The target was an endoribonuclease L-PSP/chorismate mutase-like protein from Hypocreales, possibly just one domain of it.

Target sequence: MSSKQPVNRANFSSPLFSEAIIHNGLVYCSGKIGKDPKTGKLVGDDVAEQTKAALNLLASVLQAAGSDLTKMLKCNIFLTNMSDFAAMNAAYTAIVPDPKPARICVSVSDLGLGAKIEIDCIAIVQDAGYD

Starting minibinder: GIKVEISEEEAEKILDEVIEKAEKEGFKLLKKEVEKYPAYYLFRLKFKKDGDVWEATGSIDINNPNDFKLYLRNKKGILYAIEYKR

Structure prediction before any mutation:
Amino acid sequence: MSSKQPVNRANFSSPLFSEAIIHNGLVYCSGKIGKDPKTGKLVGDDVAEQTKAALNLLASVLQAAGSDLTKMLKCNIFLTNMSDFAAMNAAYTAIVPDPKPARICVSVSDLGLGAKIEIDCIAIVQDAGYD
Amino acid sequence: GIKVEISEEEAEKILDEVIEKAEKEGFKLLKKEVEKYPAYYLFRLKFKKDGDVWEATGSIDINNPNDFKLYLRNKKGILYAIEYKR
Repeated sequence: MSSKQPVNRANFSSPLFSEAIIHNGLVYCSGKIGKDPKTGKLVGDDVAEQTKAALNLLASVLQAAGSDLTKMLKCNIFLTNMSDFAAMNAAYTAIVPDPKPARICVSVSDLGLGAKIEIDCIAIVQDAGYD
Repeated sequence: GIKVEISEEEAEKILDEVIEKAEKEGFKLLKKEVEKYPAYYLFRLKFKKDGDVWEATGSIDINNPNDFKLYLRNKKGILYAIEYKR
């Protein structure tokens, strides 16, 4: 018997993963790249625009889980080029409320669709401790 | 030019339209909280429907309000979304 709960928004379907899993008052979100949800393509080549789009997608998944960006505990950021660090941070700080979550940012060799950034997170969910 | 941000008054009007849609579907509003952040307004609401309490959360991007959705979730994990625009 599993006490974990999947969270998938109406337009999401995957045989590989859920958009998020809730367990013991925490929500664990799958990574998001800067896709336009209407086209399925990257919003553009600019890392700042991709950061905003990825965070907005995470925000939507968190809200569907009964959470939101103010409840993030940990945020993992993957860039394909560390030269984008300053532009990413500018977009990130404009969107993510204080207090900021714990965070790591590292470079990787490639991301889906040639994205410049991917972000995942863990957050608190209302009614923590329910199975 | 300078882009015109959605005011708190405009954001609450948009939220009120979505609350009316929820009420037509049998949800009764119990609690409403609105918080402003630099990039968006965040809403946290509670509703009651058929004996269940539903937690509802949504946010309005100050530069793109037409994509607003309010997500409603009960303790059983049943999820609804109510959209401002269709």

All structures and binding effects here were computed predictions rather than measurements.

The first design changed the binder's tyrosine 40 to methionine and serine 59 to aspartate, and the predicted interaction weakened sharply. Tyr40, on strand 2, had packed against the target's Leu69, while Ser59, on strand 3, had hydrogen bonded to its Gln63. Losing the ring or adding a charge could each have hurt, but the variant could not be placed reliably. The starting sequence stayed as the baseline.

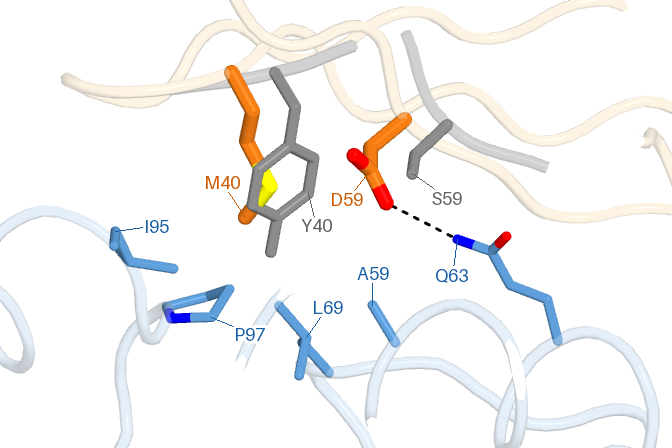
Tyrosine 40 to methionine and serine 59 to aspartate near the target's Leu69 and Gln63, with old side chains gray, new ones orange and target residues blue. Here and below, any dashes link polar atoms that lie close in one sampled model; the text counts only contacts that most of the models share.

Introduced into strand 3, glycine 58 to serine lowered the predicted affinity. Gly58 had only grazed the target's Gln63, and the variant's binding mode was uncertain. Perhaps the position had no room for a side chain.

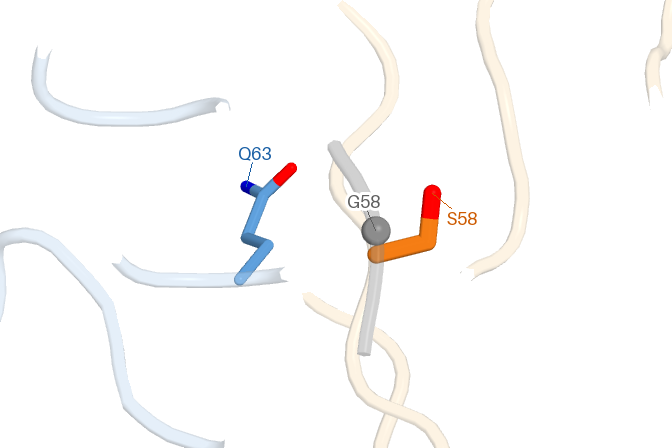
Glycine 58 to serine, with the target's Gln63.

With arginine 73 to valine, the binder was expected to bind far less tightly. From strand 4, Arg73 had hydrogen bonded to the target's Gln5 and lain against its Ala65. No dependable complex emerged, but valine's short, nonpolar side chain could not have supplied that bond.

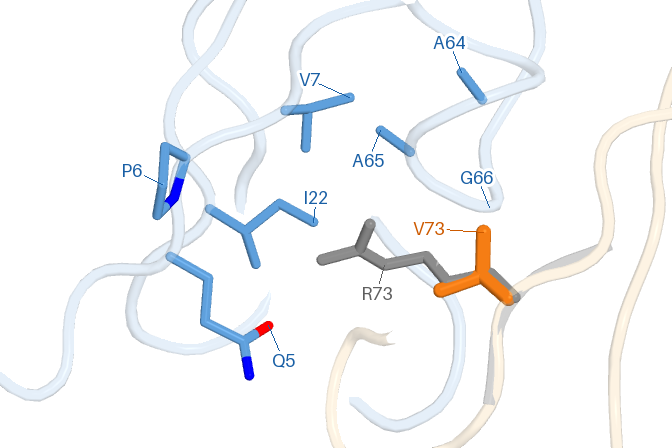
Arginine 73 to valine, overlaid on the baseline pose near the target's Gln5 and Ala65.

When the binder underwent threonine 57 to glutamine and arginine 73 to leucine, the complex was predicted to form much less readily. Thr57, on strand 3, had rested on the target's Gln63. The new arrangement was unresolved, though leucine, like valine, lacked a donor for the target's Gln5.

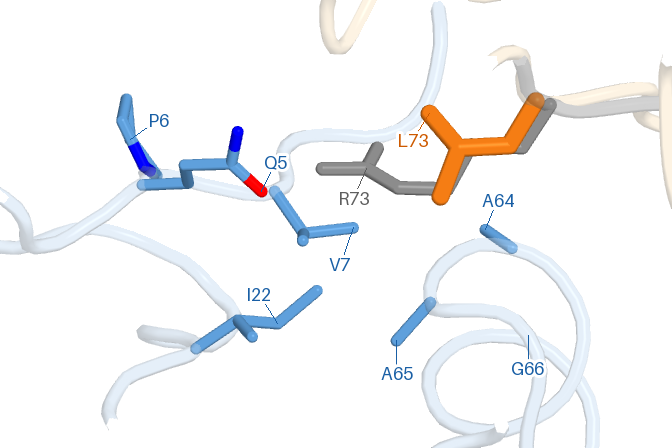
Arginine 73 to leucine, overlaid on the baseline pose near the target's Gln5 and Ala65.

Once proline 38 to tyrosine was introduced, the modelled interaction became much weaker. Pro38 sat in a loop, just brushing the target's Ala94, and the variant found no convincing placement. Proline's rigidity may have held the neighboring binder residues Tyr37 and Ala39 against the target.

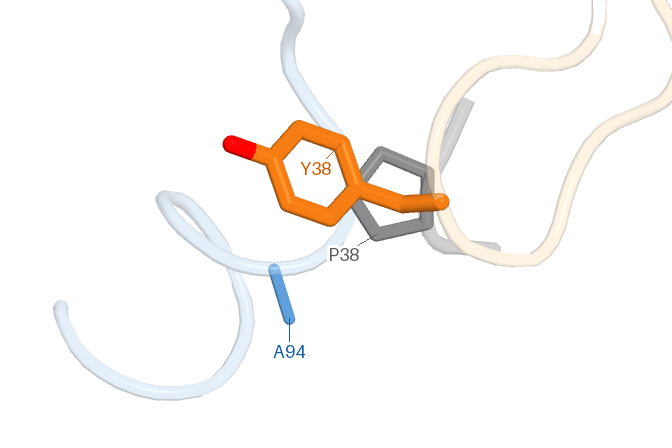
Proline 38 to tyrosine, overlaid on the baseline pose beside the target's Ala94.

Together, glutamate 20 to lysine and glutamate 55 to leucine improved the predicted affinity. Position 20, in helix 1, had no lasting target contact either way. On strand 3, Glu55 had skimmed the target's Gln126 and Asp127, whereas Leu55 packed against its Gly129 and Tyr130. The binder's Lys46 also gained packing and a hydrogen bond with the backbone of that glycine. A nonpolar side chain plausibly suited this acidic tail better than another negative charge, although neither change was tested alone. This design became the baseline.

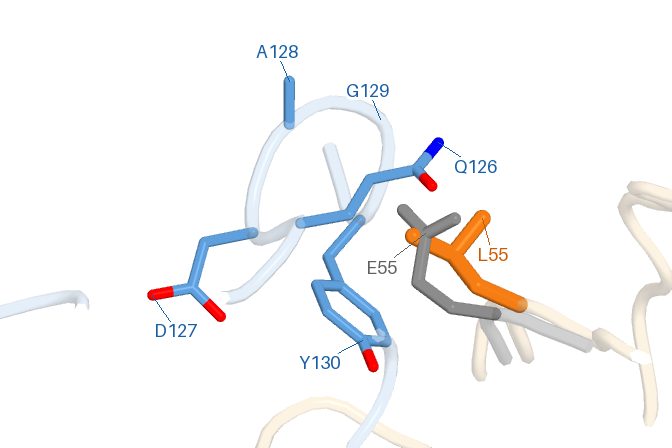
Glutamate 55 to leucine, with the target's Asp127, Gly129 and Tyr130.

With threonine 57 to glutamine and lysine 75 to isoleucine, binding was expected to be far looser. Gln57 kept the contact with the target's Gln63 and added hydrogen bonds to the backbone of its Gly66 and Ser67. In the binder's loop, Ile75 packed on the target's Tyr130 as lysine had. The contacts did not explain the drop, though removing a positive charge near the acidic tail may have mattered.

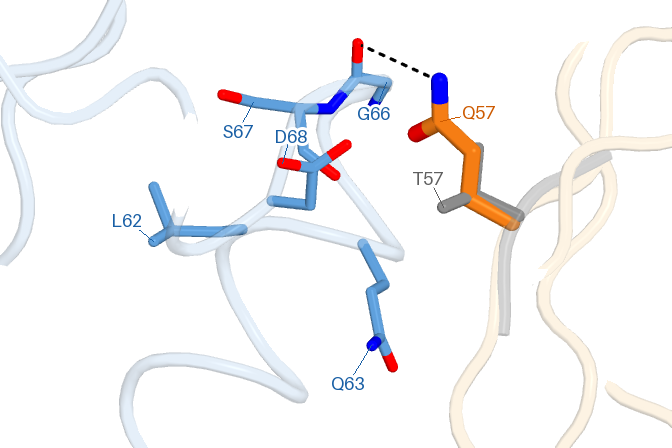
Threonine 57 to glutamine, with the target's Gln63, Gly66 and Ser67.

Given leucine 42 to glutamate and lysine 75 to methionine, the complex was predicted to form far less readily. Leu42, on strand 2, had packed against the target's Asp68, so glutamate risked charge repulsion, while methionine again left position 75 neutral. With no trustworthy structure, both explanations remained guesses.

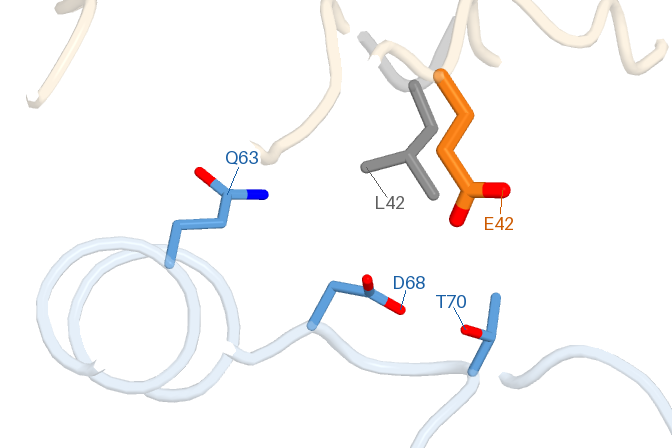
Leucine 42 to glutamate, overlaid on the baseline pose near the target's Asp68.

Once aspartate 67 to glutamate was introduced on strand 4, the computed interaction strengthened. Both residues formed a salt bridge with the target's Lys38, and the extra methylene may have let the pair meet more comfortably. Elsewhere, the binder's Tyr40 picked up packing on the target's Pro97, while the binder's Lys85 came near the like-charged target Lys38. Glu67 joined the baseline.

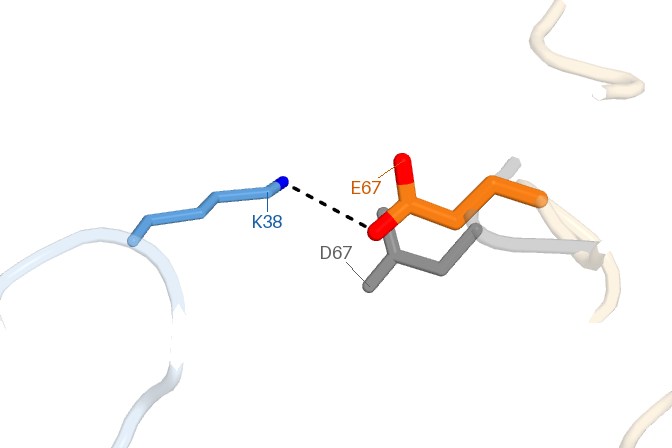
Aspartate 67 to glutamate, with the target's Lys38.

Proline 38 to valine plus tyrosine 40 to leucine severely compromised the predicted affinity. Val38 packed on the target's Ala94 more than proline had. However, Tyr40 had covered the target's Leu69 and Pro97, and Leu40 only grazed its Leu69 and Ile95. That patch probably preferred a broad ring, though the loop had also lost its proline.

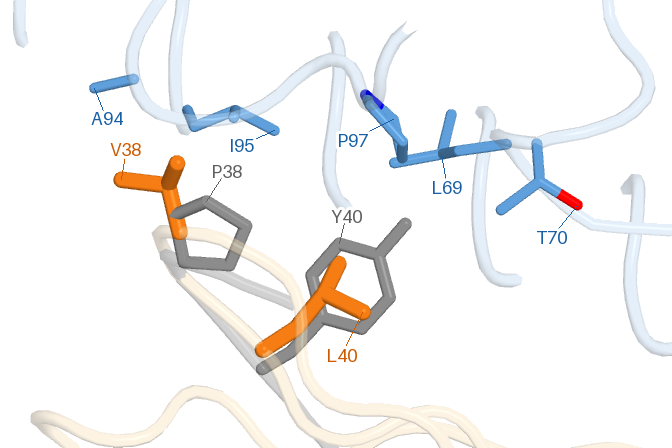
Tyrosine 40 to leucine and proline 38 to valine, with the target's Leu69, Ala94, Ile95 and Pro97.

With glycine 58 to threonine and arginine 73 to phenylalanine, the binder was expected to hold much less tightly. By now Arg73 also made a backbone hydrogen bond to the target's Tyr130. The variant's position was uncertain, but it repeated two earlier liabilities: a side chain at 58 and a nonpolar residue at 73.

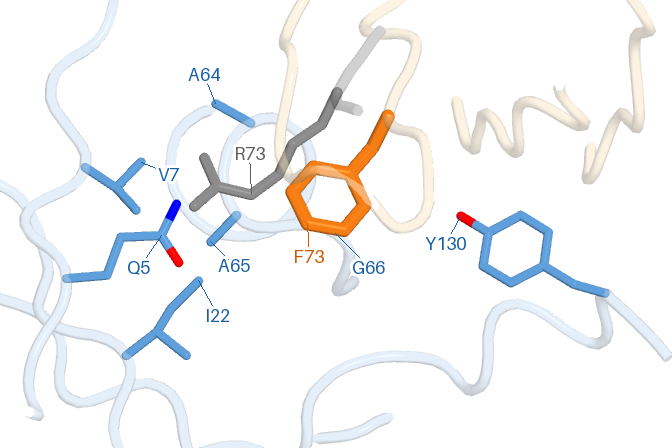
Arginine 73 to phenylalanine, with the target's Gln5, Ala65 and Tyr130.

After aspartate 61 to serine and arginine 73 to histidine, the complex was predicted to form less readily. On strand 3, Ser61 gave up aspartate's salt bridge to the target's Lys52. His73 packed on the target's Gly66 and hydrogen bonded to its Tyr130, but left its Gln5 and Ala65, suggesting that polarity without arginine's reach was insufficient. The binder's Tyr40 also slipped off the target's Pro97.

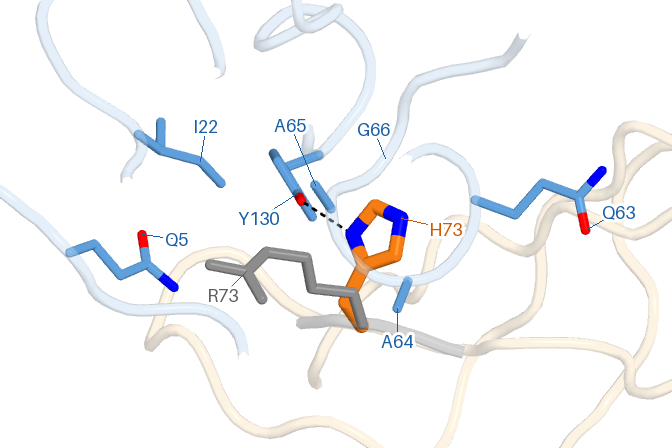
Arginine 73 to histidine, with the target's Gln5, Gly66 and Tyr130.

Once tyrosine 37 to arginine and tyrosine 71 to histidine were introduced, the modelled interaction weakened greatly. On strand 1, Arg37 retained tyrosine's contact with the target's Pro97 but lost its Thr70. On strand 4, Tyr71 had spanned the target's Arg9, Ser60, Gln63 and Ala64. The smaller His71 hydrogen bonded to that serine but no longer reached the arginine. The binder's Tyr40 again left the target's Pro97, so reduced packing was a likely cause.

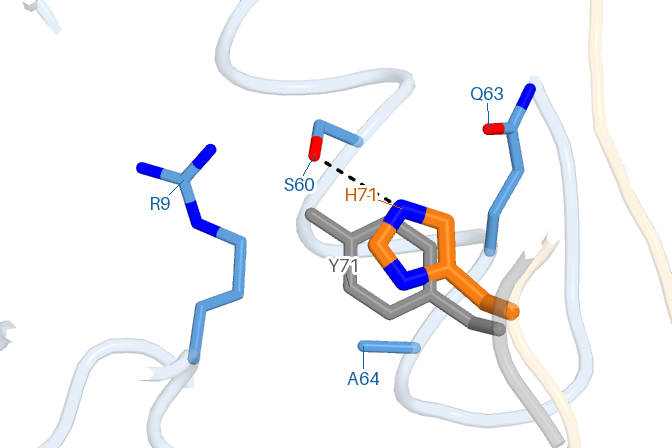
Tyrosine 71 to histidine, with the target's Arg9, Ser60, Gln63 and Ala64.

Introduced together, proline 38 to alanine and leucine 42 to glycine gave a much poorer predicted affinity. Ala38 brushed the target's Ala94 as proline had, but Gly42 lost the packing on its Asp68, and the binder's Arg44 lost a hydrogen bond to its Thr70. New bonds from the binder's Thr57 and Tyr71 to the target's Gln63 backbone and Ser60 apparently could not compensate. Both changes may also have loosened the binder's backbone.

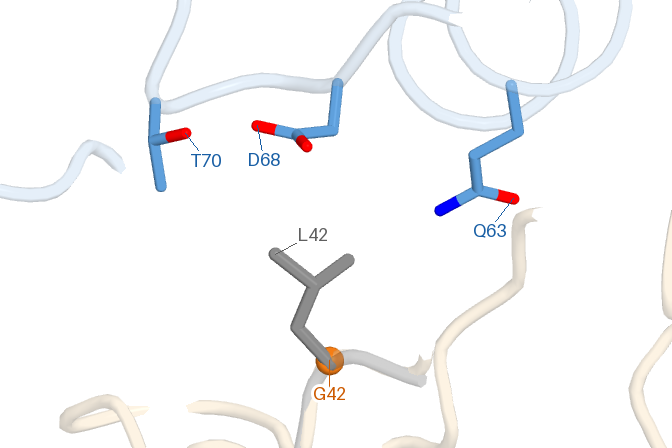
Leucine 42 to glycine, with the target's Asp68 and Thr70.

With tyrosine 40 to phenylalanine and lysine 75 to arginine, the binder was expected to bind more tightly. Phe40 still covered the target's Leu69 and Pro97, so the hydroxyl seemed dispensable. Arg75 kept the packing on the target's Tyr130 and the salt bridge to its Asp131 that lysine made in this baseline, and added a hydrogen bond to the Tyr130 backbone, perhaps thanks to its extra donors. The backbone of the binder's Asn74 bonded to that tyrosine too. The changes were not separated, and both entered the baseline.

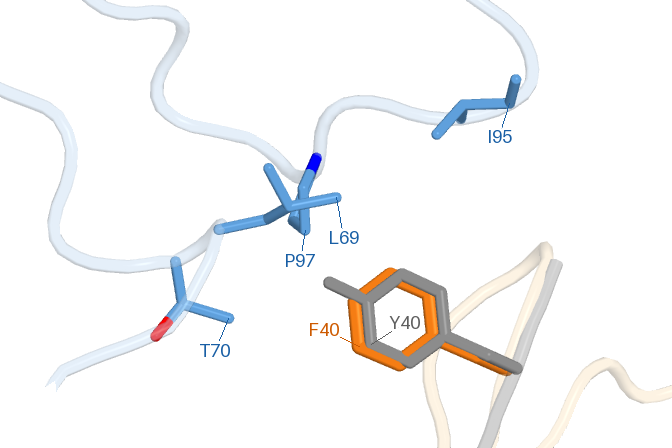
Tyrosine 40 to phenylalanine, with the target's Leu69 and Pro97.

When the binder underwent tyrosine 71 to phenylalanine, the complex was predicted to form about as readily. Phe71 touched the same target residues, Arg9, Ser60, Gln63 and Ala64, suggesting that the ring did the work. The baseline kept tyrosine.

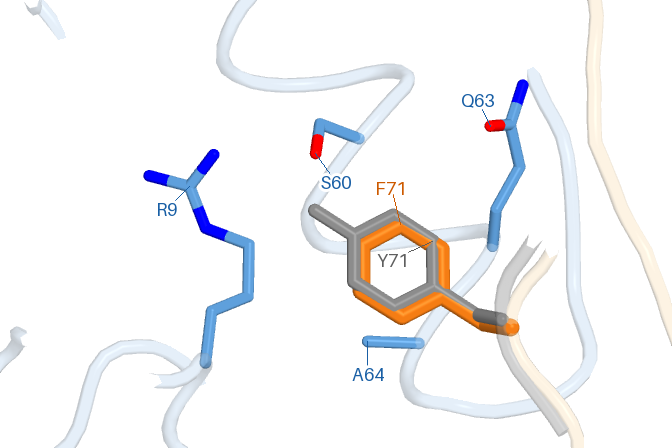
Tyrosine 71 to phenylalanine, with the target's Arg9, Ser60, Gln63 and Ala64.

The best design overall therefore carried Lys20, Phe40, Leu55, Glu67 and Arg75. It had a confidently modelled interface and was predicted to bind far better than the start.

Final sequence: GIKVEISEEEAEKILDEVIKKAEKEGFKLLKKEVEKYPAFYLFRLKFKKDGDVWLATGSIDINNPNEFKLYLRNRKGILYAIEYKR

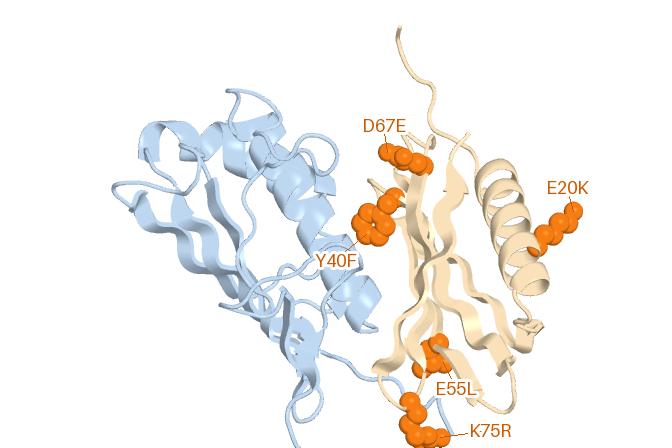
The final complex, with the target pale blue, the binder pale orange and the changed side chains as orange spheres.

For this target, the predictions favored a binder sheet with six-membered aromatic rings at 40, over the target's Leu69 and Pro97, and at 71, across its Arg9 and the helix bearing Gln63. Tyr37, Leu42 and Thr57 supplied further packing. Around the target's tail, they favored leucine at 55 and arginine at 75, with Arg73 reaching to its Gln5. Charges were best matched, with binder Glu67 facing target Lys38 and binder Arg44 facing target Asp68.

The predictions argued against replacing Arg73 or Pro38, adding a side chain at 58, removing the ring at 40 or the charge at 75, and putting glutamate or glycine at 42, although several of these were only tested in pairs. Extra hydrogen bonds alone did not guarantee better predicted binding.